# Reading a nanobody interface on a CENP-V/GFA domain-containing protein

A glutamate sits on a strand of the target, a CENP-V/GFA domain-containing protein, placing a negative charge in a site that also offers valine, leucine and proline side chains. The binder facing it is a 116-residue nanobody (VHH). Every structure and binding outcome described here is computed rather than measured.

Target sequence: MTSRIAHCHCRQLQITTSGEPYAVVMCHCRGCQQRTGAPFGVGAYFKLSDYKIAGKSNPYVRTGASGSPFENRFCPDCGTTVYWLTPFHPDGIGIATGCFEGDDLPAPSRSVWESERHQWVDVPAKDRWLEGRGGAKVAE

Starting nanobody: QLQLVESGGGLVQAGGSLRLSCTASGSMYNSGWFRQGPGKEREFVAYIESDDGGTYYADSVKGRFTISRDNAKNTLYLQMNSLKSEDTAVYYCAARSYENPVKNVWGKGTRVTVSS

Folding the sequences together gives this model.
């Protein structure tokens, strides 16, 4: 049974996970770029049964794809955004892959919002979308 | 533990209006409405923040539906106007609590049927 820990810079906000994420998604949208300060973000998604959160977090809600709310959760002490909530995963959370200790998370299987992708960013995932899933795909 | 009870569902003709209510047993953090149509997965409809009152709508209902809440009554509302047959579904209230803000608590649902 795989156990992992994700945390903010100061370690006040921590998430212990068990098992594998059910999705690892690379996202190129402006919101994810602004959240990370990098040309994309990568999230690992876990069901309610597969994680435990310790420490305090503050919310910052933005408008996500299709008008839905995207609620970032950041450490009030050091500012790191560790996880987020979205109505598309109402009983799960997304965890920033960069907050995990180690490097043994699966590679992204999906890439979304490539219409906003910086030209020099290579994408390792095969399931590639110009917008969210169900929209236009990236041409093979 | 927070408990949610939806009401206000029923049969309405296309183009009509209906208002749903969701009464909570206590204070709600961020909350919203979801729906599940025949043979479909449950989908996001509308959401409202407990702070600032920011509202969010699925593209399919934007401009027709309005979410609101009355904190004194611990009640969440969904005003549905210009109803279409595609809006036929069981509507569910979902809310998170301040004690566990990452877990939704769900109501049992209220049925809305839009006839032509």
């Amino acid at each position: 049974m795989t156990s992992r820990i994700a945390h903010c810079h100061c370690r006040q906000l921590q998430i212990t996970t068990s098992g594998e994420p059910y999705a690892v998604v690379m996202c190129h949208c402006r919101g994810c770029q602004q959240r990370t300060g990098a040309p994309f973000g990568v999230g690992a998604y876990f069901k309610l049964s597969d994680y435990k959160i310790a420490g305090k977090s503050n919310p910052y809600v933005r408008t996500g794809a299709s008008g839905s709310p995207f609620e970032n959760r950041f450490c009030p002490d050091c500012g790191t955004t560790v996880y987020w909530l979205t109505p598309f995963h109402p009983d799960g959370i997304g965890i920033a892959t960069g907050c995990f200790e180690g490097d043994d998370l699966p590679a992204p299987s999906r890439s979304v919002w490539e219409s906003e992708r910086h030209q020099w960013v290579d994408v390792p995932a095969k399931d590639r979308w110009l917008e969210g899933r169900g929209g236009a795909k990236v041409a093979e | 533990q927070l408990q949610l009870v939806e009401s206000g569902g029923g049969l309405v003709q296309a183009g009509g209006s209906l208002r749903l209510s969701c009464t909570a047993s206590g204070s709600m953090y961020n909350s919203g409405w979801f729906r599940q149509g025949p043979g479909k997965e449950r989908e996001f409809v509308a959401y409202i923040e407990s702070d600032d009152g920011g509202t969010y709508y699925a593209d399919s209902v934007k401009g027709r539906f309005t979410i609101s809440r009355d904190n004194a009554k611990n009640t969440l509302y969904l005003q549905m106007n210009s109803l279409k047959s595609e809006d036929t579904a069981v509507y569910y209230c979902a809310a998170r609590s301040y004690e566990n803000p990452v877990k939704n608590v769900w109501g049992k649902g209220t049925r809305v049927t839009v006839s032509s």

Numbering runs sequentially along each chain and follows no antibody scheme. The glutamate is target E71. Target V61, R73 and L85 also lie in strands, while P87, P90 and D91 lie in a loop. Each mutant is made from the template, meaning the best design so far, and is compared with it.

## 1. Mutant Y29→D

Binder Y29 hydrogen-bonds to target E71 and R73. Following Y29→D, the complex is predicted to be less stable. The mutant has no reliably modelled binding position. Aspartate probably falls short of the tyrosine's partners and brings a negative charge toward E71. The starting design remains the template.

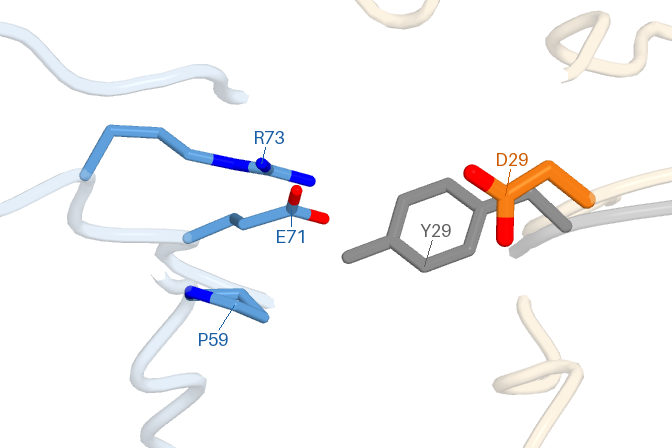
The Y29→D edit, with the old side chain in gray, the new one in orange, and target P59, E71 and R73 in blue. Each close-up shows one of several predicted models, with close polar atoms joined by dashes; only those that persist from model to model count as bonds in the text.

## 2. Mutant N104→D

Binder N104 hydrogen-bonds to the backbone of target P90. Against the target, the N104→D form is predicted to perform worse than the template, and it is set aside. Its placement is uncertain. Aspartate keeps asparagine's shape but cannot donate a hydrogen bond, and its charge may be unwelcome beside the proline.

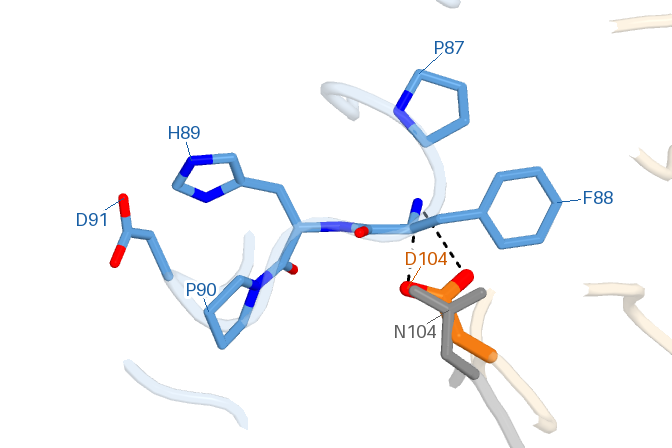
The N104→D edit beside target residues P87 through D91.

## 3. Mutant N104→M

The same asparagine, with its bond to the backbone of target P90, now becomes methionine. The prediction marks N104→M as affinity-enhancing. M104 rests against P90, suggesting that nonpolar contact serves better here than the hydrogen bond.

Elsewhere, binder Y29 gains packing against target E71, binder V102 trades target Y83 for I93, and binder R96 loses its salt bridge to E71. This mutant becomes the template.

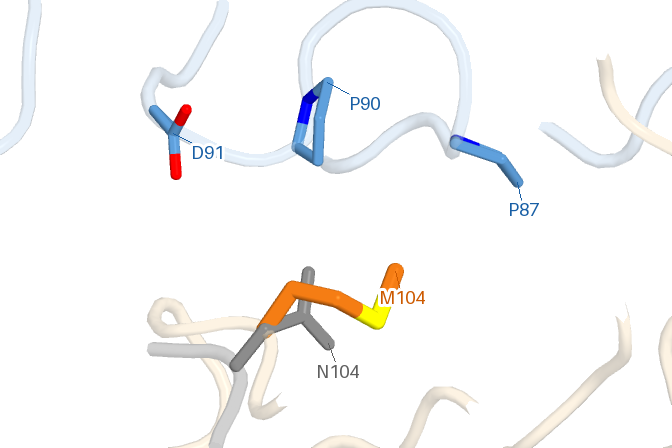
The N104→M edit with target P87, P90 and D91.

## 4. Mutant R96→H

In the template, binder R96 lies against target L85. With R96→H in place, the nanobody is expected to bind far more loosely, so arginine stays. No dependable arrangement of the complex emerges. Arginine's long hydrocarbon stem can pack against leucine, and the shorter histidine may fail to reach it.

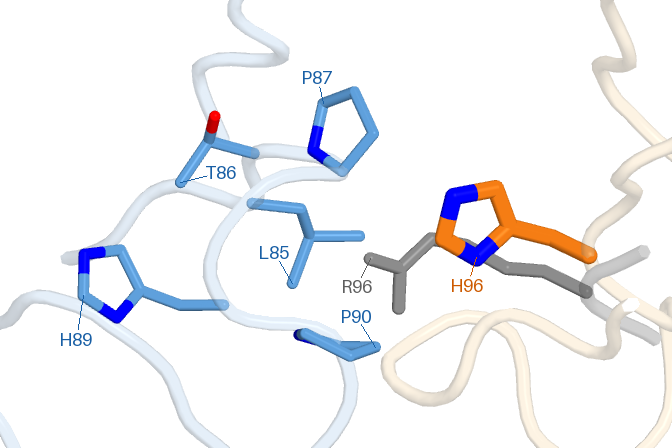
The R96→H edit with target L85, T86, P87, H89 and P90.

## 5. Mutant K103→R

Binder K103 packs against L48, in a target loop. The K103→R edit is predicted to leave the nanobody about as able to bind as before. R103 only grazes L48, while binder V102 gains contact with target Y83 and loses target Y51. Either long, positive side chain seems acceptable, and the template keeps lysine.

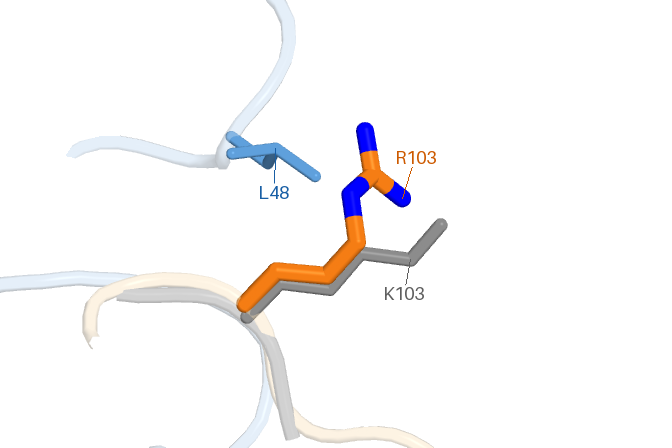
The K103→R edit beside target L48.

## 6. Mutant N30→Y

Binder N30 hydrogen-bonds to target E71. Following N30→Y, the modelled complex is far less stable, and the edit is dropped. The nanobody cannot be placed with confidence. Tyrosine can also donate a hydrogen bond, so the likely problem is fit: its hydroxyl sits much farther out, on a bulky ring.

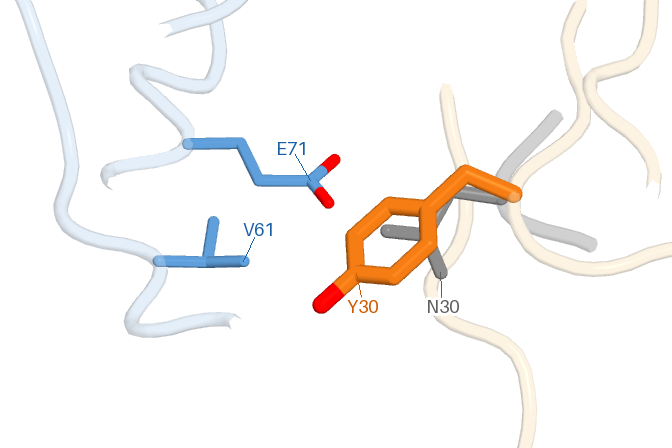
The N30→Y edit with target V61 and E71.

## 7. Mutant N30→L with R96→W

These edits replace binder N30, which bonds to target E71, and binder R96, which touches target L85. The double mutant is predicted to perform worse than the template, and neither edit is kept.

L30 meets E71 without a hydrogen bond, and W96 spreads over target L85, T86 and P87. Binder N100 now packs against target I53 and bonds to its backbone, and binder P101 reaches target L48, but binder V102 loses target Y51 and I93. The missing bond to E71 may outweigh the gains, although the effects of the two edits cannot be separated.

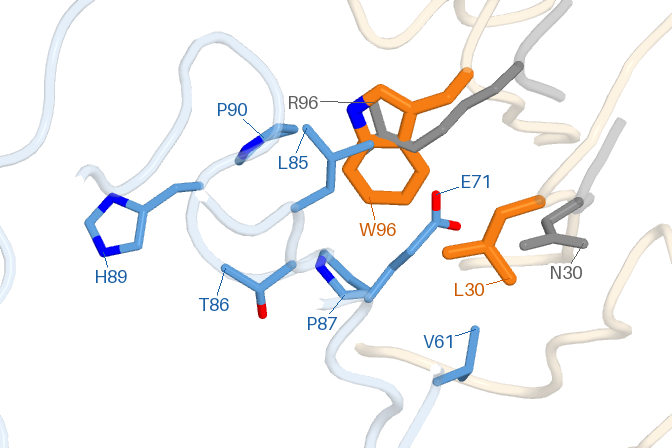
The N30→L and R96→W edits with target residues including V61, E71, L85, T86 and P87.

## 8. Mutant Y29→R with M104→Y

Binder Y29 bonds to target E71 and R73 and leans on E71, while binder M104 covers target P90. Together, Y29→R and M104→Y are computed to be strongly affinity-reducing. No trustworthy binding geometry results. Arginine might be repelled by R73, or tyrosine might crowd the loop at P90. The template is unchanged.

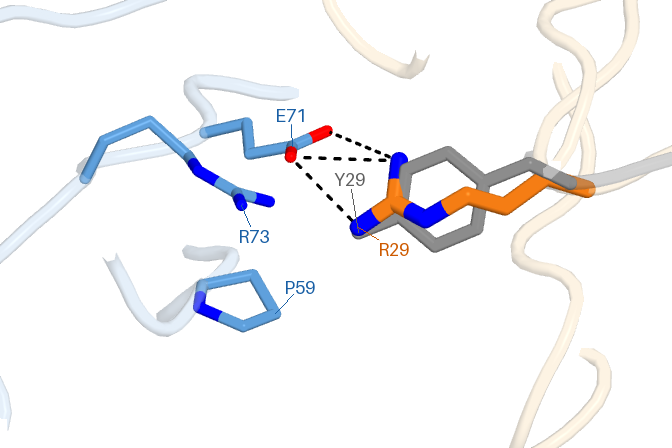
The Y29→R edit with target P59, E71 and R73.

## 9. Mutant Y29→A

Alanine removes the ring and hydroxyl with which binder Y29 engages target E71 and R73. Once Y29→A is made, the nanobody is predicted to bind far more loosely. Its position on the target is unresolved, which fits the idea that the tyrosine is an anchor. Y29 stays.

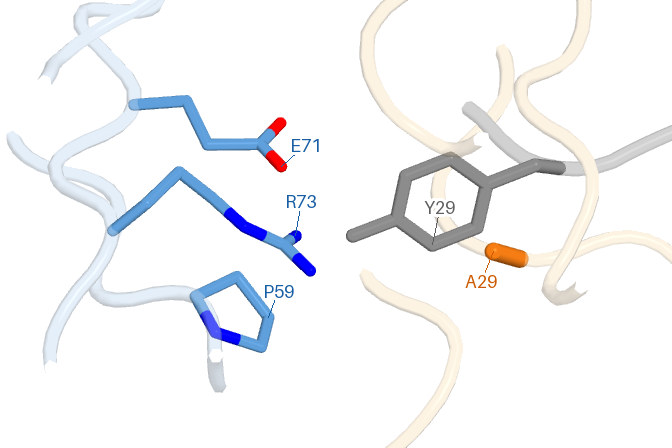
The Y29→A edit near target P59, E71 and R73.

## 10. Mutant E49→D

Binder E49 sits against target V61. The E49→D edit is expected to leave the nanobody less able to bind, and it is not carried forward. D49 still touches V61, so the contacts alone do not explain the loss. Perhaps the shorter side chain offers valine less hydrocarbon surface.

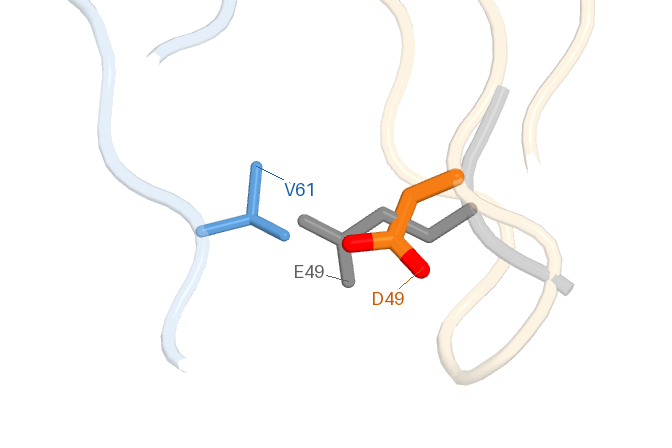
The E49→D edit beside target V61.

## 11. Mutant Y29→F

Phenylalanine keeps the ring of binder Y29, the hydrogen-bonding partner of target E71 and R73, and removes only the hydroxyl. Following Y29→F, the predicted complex is far less stable. No convincing binding position is found. The ring alone appears insufficient, pointing to the hydroxyl's hydrogen bonds as the important feature. The template retains tyrosine.

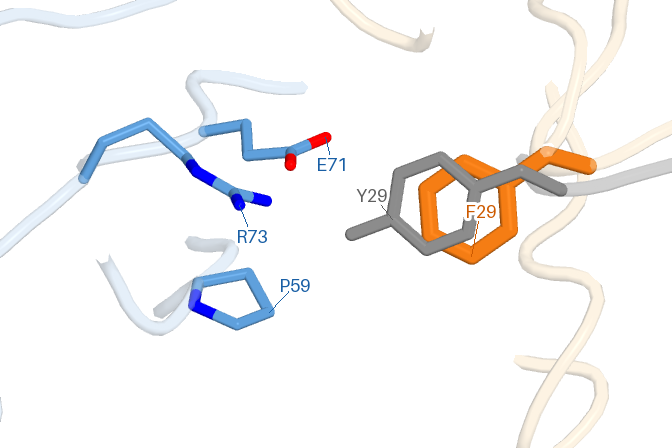
The Y29→F edit with target P59, E71 and R73.

## 12. Mutant N30→H

Histidine replaces binder N30, whose amide bonds to target E71. The N30→H form is predicted to perform on a par with the template. H30 preserves that bond, suggesting that another compact donor can serve. Binder F34 gains contact with target P90 and binder W106 bonds to target D91, but with no clear overall benefit, N30 stays.

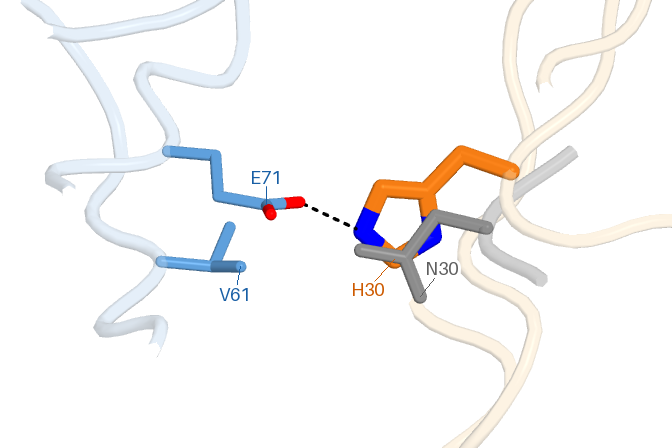
The N30→H edit with target V61 and E71.

## 13. Mutant Y29→E with N30→H

Binder Y29 and N30 both bond to target E71, and Y29 also bonds to target R73. The prediction classes this pair of edits as strongly affinity-reducing, and neither is kept. The modelled interface is too uncertain to read. Since N30→H alone is tolerated, Y29→E is the likely cause, removing the tyrosine and putting an acid near E71.

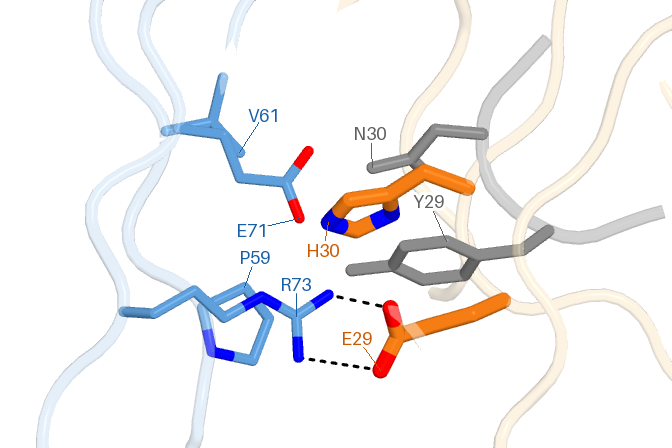
The Y29→E and N30→H edits with target P59, V61, E71 and R73.

## 14. Mutant G54→K with V102→A

Binder G54 has no consistent target contact, while binder V102 nestles against target Y51, L85 and I93. With G54→K and V102→A in place, the nanobody is predicted to bind more tightly.

K54 hydrogen-bonds to target T63, and A102 only brushes target Y51, I53, L85 and I93. The gain could come from the new bond, from relieved crowding around position 102, or from both. The two edits enter the template together.

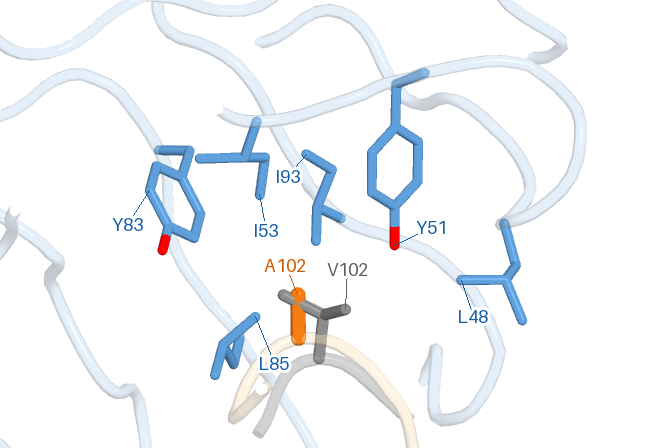
The V102→A edit with target L48, Y51, I53, Y83, L85 and I93.

## 15. Mutant N30→E

Binder N30 still bonds to target E71 in this template. The N30→E edit is expected to leave the nanobody far less able to bind. E30 places its negative charge close to that of E71, so repulsion probably replaces the hydrogen bond. Asparagine is retained.

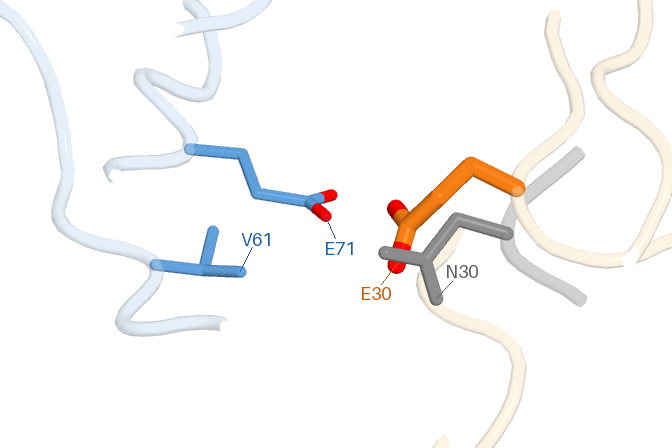
The N30→E edit with target V61 and E71.

## 16. Mutant N100→D

Binder N100 makes no lasting contact with the target. Following N100→D, the complex is predicted to be more stable, and the edit joins the template. D100 has no regular partner either, so direct contacts do not explain the gain. An effect on loop shape or longer-range electrostatics is possible.

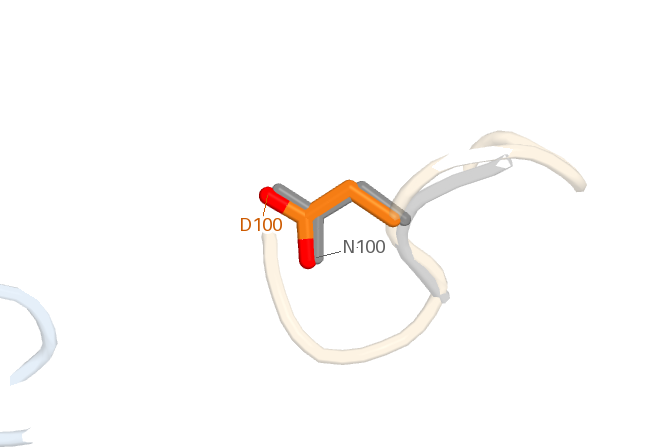
The N100→D edit, with no target residue near enough to draw.

## 17. Mutant E49→L

Leucine replaces binder E49, which rests on target V61. Against the target, the E49→L form is predicted to perform better than the template, and it is kept. L49 also packs against V61, while binder Y56 gains a hydrogen bond to target T63 and packing against T63 and S68. Leucine ranks above glutamate here and aspartate below it, suggesting that V61 prefers a nonpolar neighbour.

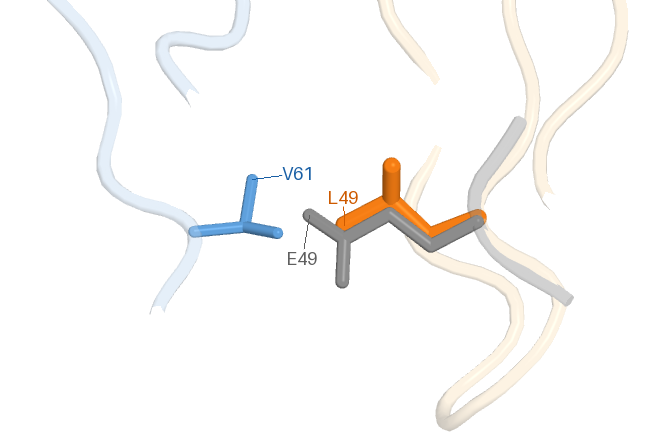
The E49→L edit beside target V61.

## The resulting design and what the target wants

The best design overall is mutant 17, which carries E49→L, G54→K, N100→D, V102→A and N104→M. It ranks far above the start in the predictions, and its interface is modelled with confidence.

Final nanobody: QLQLVESGGGLVQAGGSLRLSCTASGSMYNSGWFRQGPGKEREFVAYILSDDGKTYYADSVKGRFTISRDNAKNTLYLQMNSLKSEDTAVYYCAARSYEDPAKMVWGKGTRVTVSS

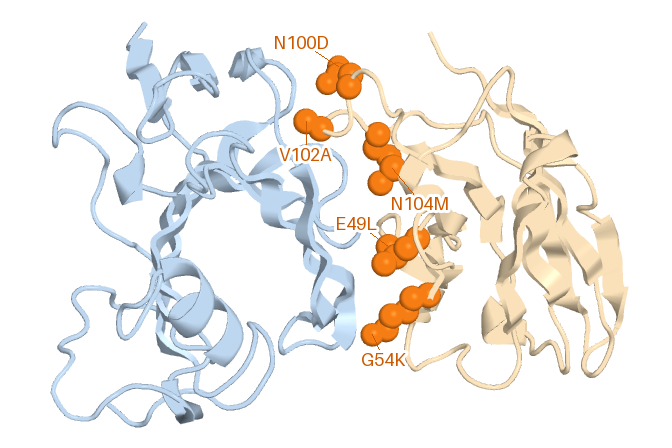
The whole final complex, with the target in pale blue, the binder in pale orange, and side chains that differ from the start as orange spheres.

At target E71, the predictions favor well-fitted hydrogen-bond donors. Binder position 29 calls for tyrosine, since every replacement tried ranks lower, even phenylalanine. Position 30 accepts asparagine or histidine.

Around this polar centre, they favor nonpolar contact: leucine at binder 49 against target V61, methionine at binder 104 against target P90, and the long side chain of binder R96 against target L85. Lysine and arginine do about equally well at binder 103. Binder K54 and A102 are supported only as a pair, and D100 is favored without an evident contact.

The binder's aromatic residues F34, F44, Y47, Y56 and W106 between them cover target prolines P69, P87 and P90, with Y56 also bonding to target T63 and W106 to target D91. None is edited here, so their importance is inferred from the modelled structure alone.

The predictions advise against acids at binder positions 29, 30 and 104, aspartate at 49, tyrosine at 30 and histidine at 96. They also give no support to trading a hydrogen bond with target E71 for extra packing elsewhere.